A binder for this site on the FHA domain-containing protein from an unclassified Variovorax had to deal with mixed chemistry. Its strands offered backbone amides and greasy side chains, interspersed with arginines and bordered by loops bearing serines and an aspartate. Any polar group covered by a binder would need a new partner to make up for the water it lost.

Target sequence: MKRSLLRLDEGLSRLIVFSGAHALLGRDGVCDVVVSDTSVSRQHACIEMPDDAPAAIRDLHSLNGVFVNERLVDERQALQHLDVLKIGKTRFRFFEVESYRDSDLMISSS

Starting nanobody (VHH): QVQLVESVGGLVQPGDSLRLSCAASGPTFSRYAMAWFRQVPGKEREFVSHINRRGVTIYADSVEGRFTISRDSAKRTVYLQMNTLAPEDTAAYYCAASYRPRSIDIRESDFESWGQGTLVTVSS

Numbering runs sequentially along each chain, without an antibody scheme. All structures and outcomes here came from a prediction model, and real binding may differ.

The starting binder ran its CDR2 alongside the target strand carrying Leu15 and Val17, while CDR3 reached the target's Arg7, Val34 and Phe92. Each variant was built on the incumbent, the best design up to that point, and compared with it.

The first variant changed threonine 57 to tyrosine and tyrosine 59 to tryptophan, and by the model's reckoning it was a weaker binder. The original CDR2 residues had paired backbone to backbone with the target's Val17 and Leu15, respectively. The variant had no reliable pose. Enlarging both side chains may have hindered that pairing, but neither edit could be blamed individually.

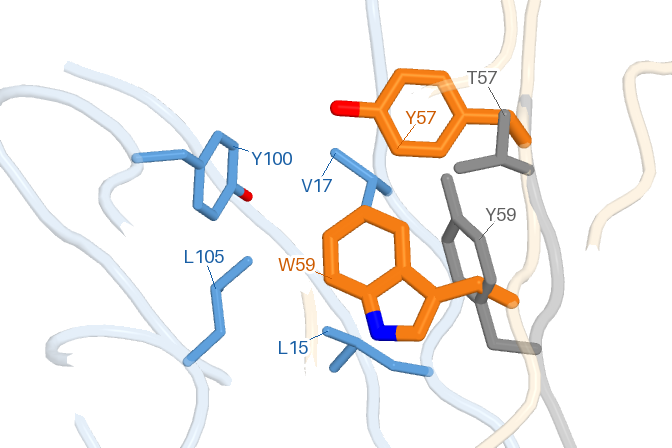
Threonine 57 to tyrosine and tyrosine 59 to tryptophan near the target's Leu15 and Val17, with old side chains gray, new ones orange and target residues blue. These views use one predicted model apiece and draw its polar contacts as dashes; the description keeps to bonds found in a majority of the models.

As for isoleucine 58 to leucine with proline 101 to glycine, the binder ended up worse in predicted binding. Its Ile58 had rested on the target's Ile16, and its Pro101 on the target's Gly29. The model could not place the variant with confidence. Leucine suits strands less well than isoleucine, and glycine loosens a loop, so either edit could have contributed.

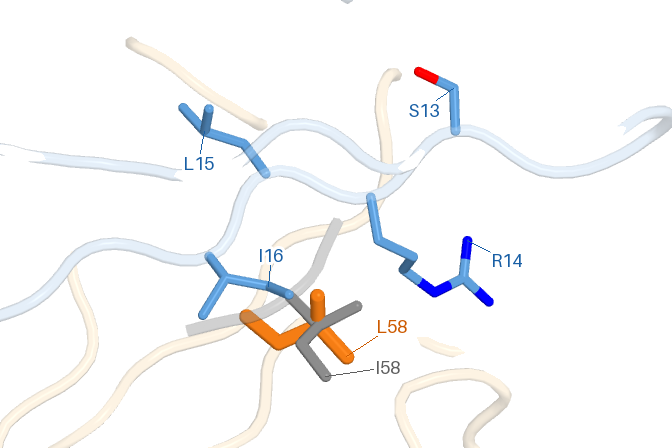
Isoleucine 58 to leucine beside the target's Arg14, Leu15 and Ile16.

Computed against the incumbent, arginine 102 to leucine was strongly positive for binding, and this variant became the incumbent. Both versions of this CDR3 residue only grazed the target's Val34, so direct contact did not explain the gain. The pose shifted, and the binder's Asn52 and Arg54 gained hydrogen bonds to the backbone of the target's Asp32 and Val30, respectively, while its Gly55 lost one to Ser19. Removing a flexible, charged side chain may have let the loops settle differently.

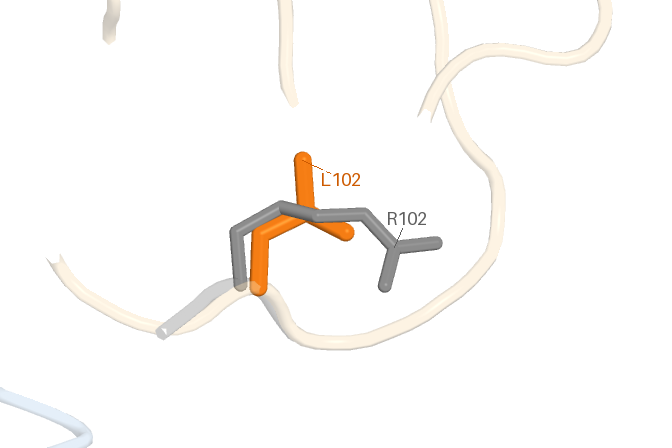
Arginine 102 to leucine, with no target residue close enough to be drawn.

Taken together, arginine 54 to serine and threonine 57 to serine appeared binding-neutral in the prediction, so the incumbent stayed. The binder's Ser54 replaced a salt bridge to the target's Asp32 with a hydrogen bond and gave up the arginine's links to Val30 and Ser19. The binder's Gly55 regained its bond to Ser19, perhaps compensating, and its Ser57 kept the backbone pairing with Val17.

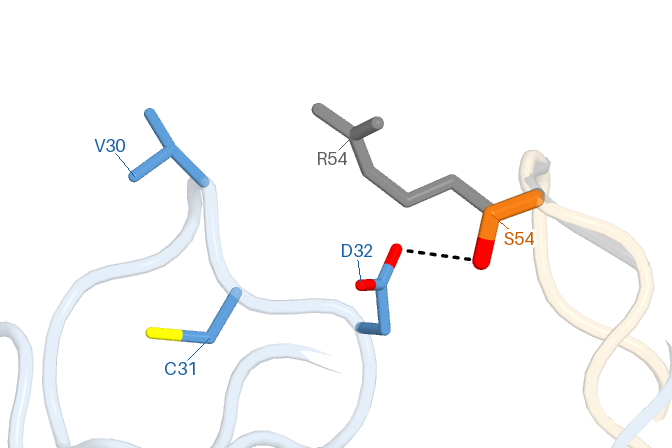
Arginine 54 to serine by the target's Val30, Cys31 and Asp32.

With threonine 57 to phenylalanine and tyrosine 59 to methionine, the model reckoned the variant a much weaker binder. Both positions kept their backbone pairing, but packing against the target's Val17 passed from the binder's Tyr59 to its new Phe57. The pose moved, and the binder's Arg54 lost its backbone bond to the target's Ser19. Intact strand pairing was apparently not enough.

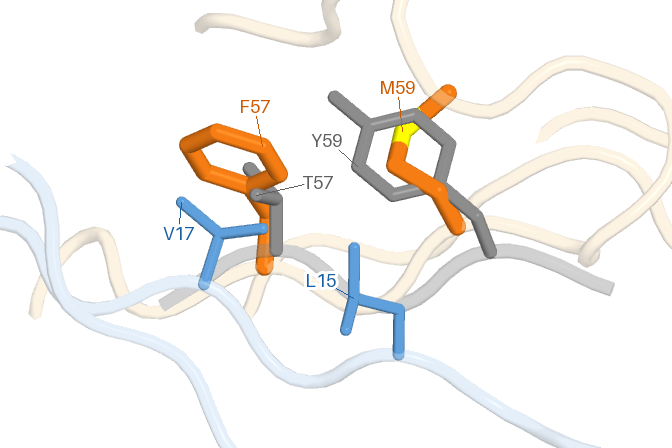
Threonine 57 to phenylalanine and tyrosine 59 to methionine next to the target's Leu15 and Val17.

After glycine 55 to leucine and tyrosine 59 to histidine, predicted binding ended up far worse. The binder's Leu55 only brushed the target's Val17 and Ser19, adding little to glycine's marginal contact. Its His59 still paired with the target's Leu15 but no longer packed on Val17. The smaller, more polar ring plausibly covered that valine poorly, though the leucine could have shared the blame.

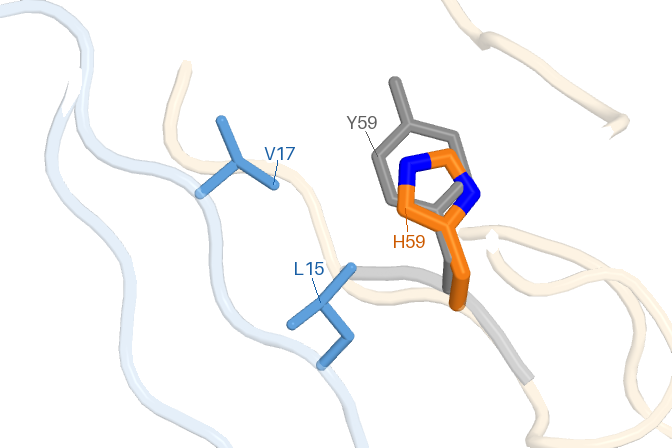
Tyrosine 59 to histidine beside the target's Leu15 and Val17.

The computed outcome of glycine 55 to proline was negative for binding. The binder's Pro55 made a backbone hydrogen bond to the target's Ser19, which the glycine had hardly reached, but the neighboring Arg54 lost its own bond to that serine. Proline restricts the backbone, and the resulting turn may have suited the arginine poorly.

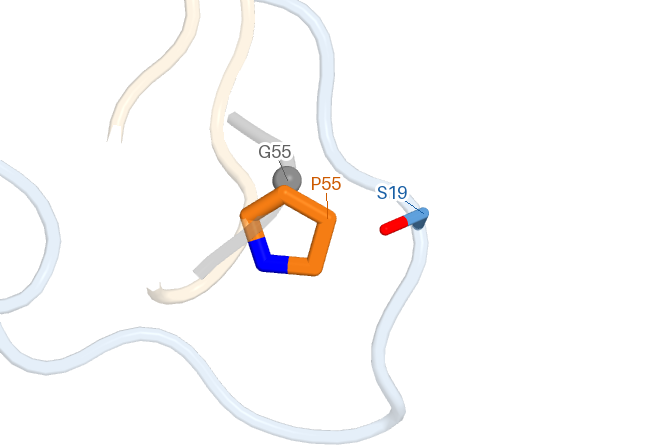
Glycine 55 to proline near the target's Ser19.

As a pair, arginine 54 to leucine and proline 101 to threonine were predicted to disfavor binding strongly. No dependable pose emerged. Leucine could offer the target's Asp32 neither a salt bridge nor a side-chain hydrogen bond, and threonine removed the rigid ring that had lain against the target's Gly29. Their separate costs remained unknown.

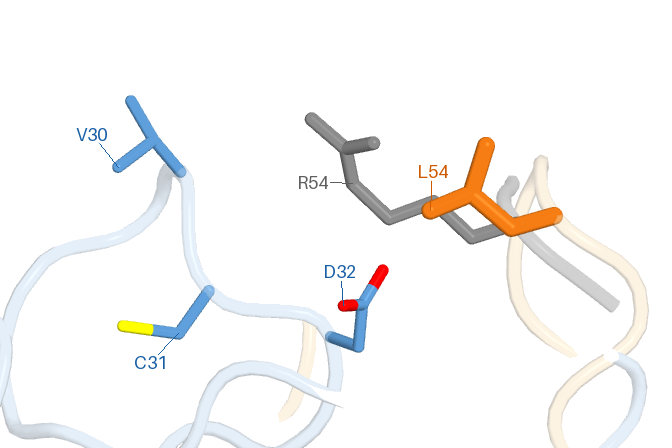
Arginine 54 to leucine, laid onto the earlier design's pose, near the target's Val30, Cys31 and Asp32.

The isoleucine 104 to aspartate variant was, by the model's estimate, a far weaker binder. This CDR3 isoleucine had nestled against the target's Arg7, Ile16 and Phe92 while its backbone bonded to Arg14 and Val34. With aspartate, the model found no convincing pose. Burying a carboxylate in such a greasy pocket probably cost more than the nearby arginine could repay.

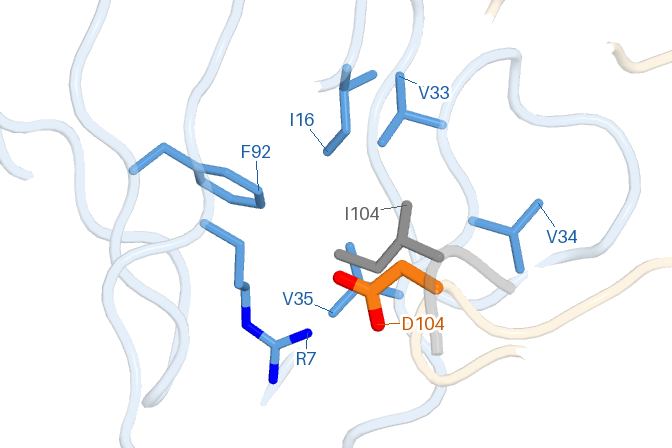
Isoleucine 104 to aspartate, laid onto the earlier design's pose, among the target's Arg7, Ile16, Val34 and Phe92.

As for glycine 55 to leucine with serine 103 to proline, modelled binding ended up worse. The binder's Pro103 packed against the target's Val34 and Ser36 but lacked the hydroxyl that had bonded to Ser36. Meanwhile, the backbone bond to the target's Ser19 passed from the binder's Arg54 to Leu55. The lost polar contact was a reasonable suspect, though it was not tested alone.

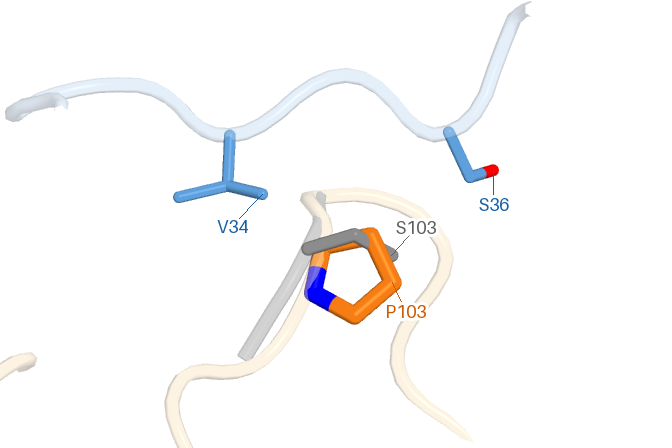
Serine 103 to proline against the target's Val34 and Ser36.

Computed against the incumbent, valine 56 to isoleucine with serine 103 to valine was sharply negative for binding. The binder's Val56 had leaned on the target's Asp32, and its Ser103 had touched Val34 and bonded to Ser36. The variant's placement was uncertain, leaving crowding in CDR2 and the missing CDR3 hydroxyl as possible causes.

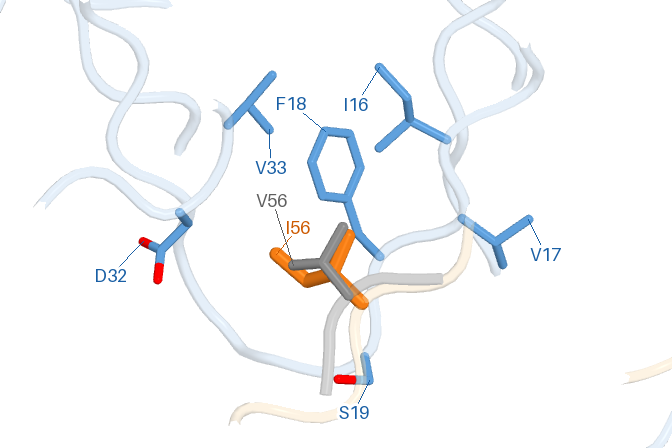
Valine 56 to isoleucine near the target's Phe18, Ser19 and Asp32.

Taken on its own, arginine 54 to serine appeared binding-neutral to the model and was not carried forward. In a shifted pose, the binder's Ser54 kept the backbone bond to the target's Ser19 and hydrogen-bonded to Asp32, while the salt bridge and the Val30 contact disappeared. A small hydroxyl seemed to serve this aspartate about as well as a positive charge.

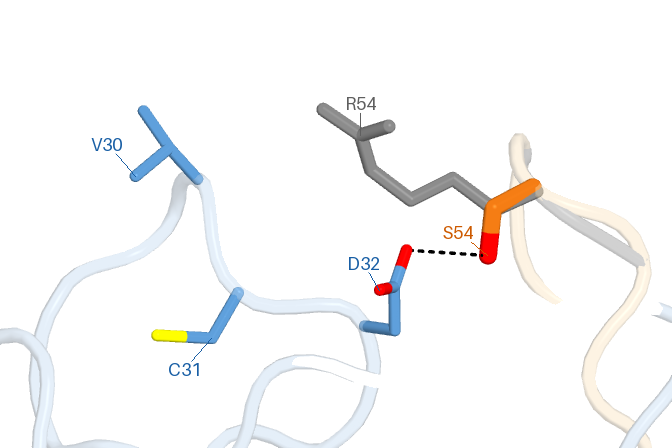
Arginine 54 to serine alongside the target's Val30, Cys31 and Asp32.

Threonine 57 to serine with isoleucine 106 to methionine gave what the model judged a stronger binder, and both edits entered the incumbent. The binder's Ser57 and Met106 preserved the existing backbone bonds to the target's Val17 and Arg14, respectively. Its Val56 lost packing on the target's Asp32, and its Ser103 on Val34, so the contacts did not explain the improvement. Ser57 had appeared in a neutral pair earlier, which pointed toward the methionine without proving it.

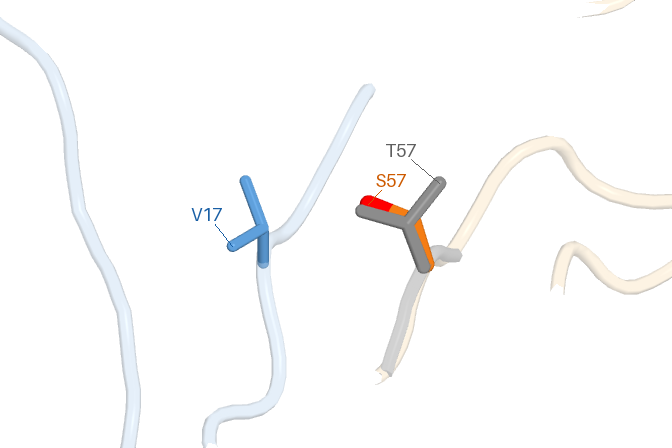
Threonine 57 to serine beside the target's Val17.

With serine 57 to threonine and aspartate 105 to asparagine, the binder ended up much worse in predicted binding. Its Asp105 had formed a salt bridge with the target's Arg7 and touched Leu12, and the variant had no trustworthy pose. Since earlier incumbents had accommodated Thr57, losing the negative charge was the likelier cause, although no variant isolated it.

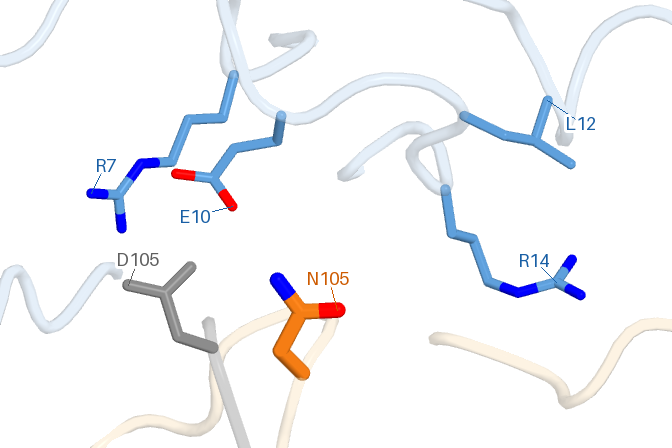
Aspartate 105 to asparagine near the target's Arg7, Glu10, Leu12 and Arg14.

For isoleucine 104 to leucine, the computed outcome was heavily negative for binding. Leucine kept the pocket contacts and backbone bonds and also reached the target's Val33. Elsewhere, the binder's Ser103 regained packing on the target's Val34 but lost its bond to Ser36, while its Asn52 and Arg54 lost a hydrogen bond and packing, respectively, at the target's Asp32. Moving a side-chain branch seemed enough to disturb the surrounding interface.

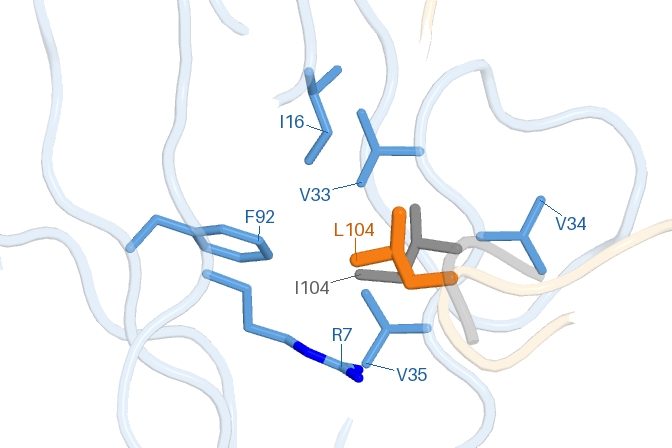
Isoleucine 104 to leucine among the target's Arg7, Ile16, Val33 and Phe92.

Taken together, arginine 54 to serine and glycine 55 to proline appeared to favor binding in the model, and this variant became the incumbent. The binder's Ser54 packed against and hydrogen-bonded to the target's Asp32, Pro55 retained glycine's backbone bond to Ser19, and Val56 gained packing on Phe18 and Asp32. Separately, on an earlier incumbent, the serine had been neutral and the proline unfavorable. A stiffer turn may have helped only without the long arginine, though the intervening edits could also have mattered.

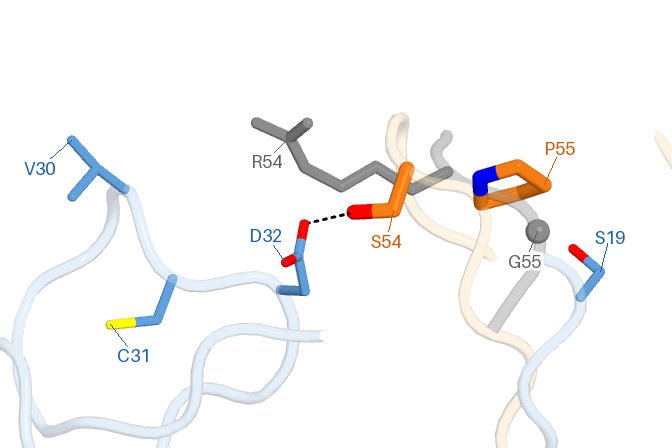
Arginine 54 to serine and glycine 55 to proline by the target's Ser19, Val30 and Asp32.

By the model's reckoning, the isoleucine 58 to phenylalanine variant was about as good a binder as the incumbent, which stayed. The ring kept contact with the target's Ile16 and traded Arg14 for Ser13 as the pose shifted. The binder's Phe47 moved from the target's Arg14 to Leu12 and Ser13, and its Tyr59 gained backbone pairing with Arg14. Its Asp61 and Ile104 lost backbone bonds to Ser13 and Arg14, respectively, so gains and losses seemed to cancel.

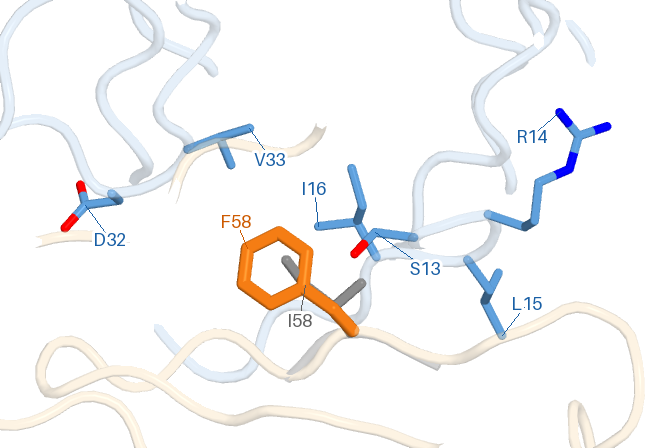
Isoleucine 58 to phenylalanine near the target's Ser13, Arg14 and Ile16.

As for isoleucine 104 to phenylalanine, predicted binding ended up far worse. The ring kept the original packing and backbone bonds and extended to the target's Val35, but the binder's Asp105 lost its salt bridge with the target's Arg7. The extra bulk may have pushed that pair apart.

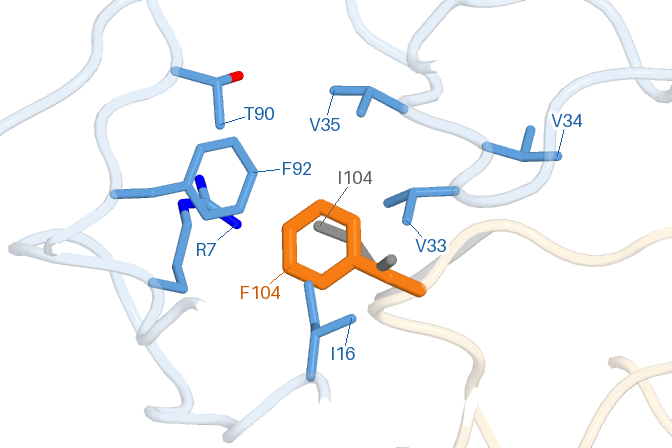
Isoleucine 104 to phenylalanine among the target's Arg7, Ile16, Val35 and Phe92.

The best design overall carried arginine 54 to serine, glycine 55 to proline, threonine 57 to serine, arginine 102 to leucine and isoleucine 106 to methionine. It was predicted to bind far better than the start, with a confidently modelled interface.

Final sequence: QVQLVESVGGLVQPGDSLRLSCAASGPTFSRYAMAWFRQVPGKEREFVSHINRSPVSIYADSVEGRFTISRDSAKRTVYLQMNTLAPEDTAAYYCAASYRPLSIDMRESDFESWGQGTLVTVSS

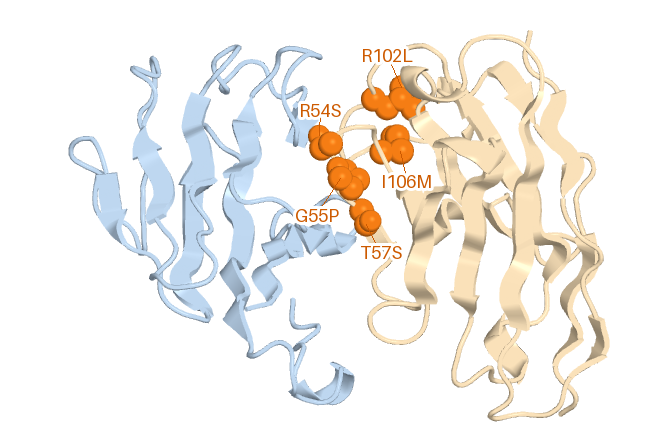
The whole final complex, with the target pale blue, the binder pale orange and side chains that differ from the start as orange spheres.

The predictions favored a binder that paired CDR2 with the target's Leu15 and Val17 and anchored CDR3 in the pocket formed by the target's Arg7, Ile16 and Phe92. That anchor, binder position 104, needed isoleucine's particular shape, since aspartate, leucine and phenylalanine all fared far worse. On evidence from paired edits, the model also preferred the binder's Asp105 opposite Arg7, Ser103 opposite Ser36, Pro101 against Gly29 and Tyr59 over Val17.

Near the target's Asp32 and Ser19, the favored binder turn combined a small hydrogen-bonding Ser54 with a rigid Pro55, followed by Val56. Binder position 57 did best with a small side chain, while 58 accepted isoleucine or phenylalanine. Leucine beat arginine at 102 despite scarcely meeting the target, and methionine at 106 belonged to a favorable pair. The predictions argued against aromatic bulk at binder position 57, replacing Tyr59, placing Pro55 beside Arg54, and any added packing that cost the polar contacts around the CDR3 anchor.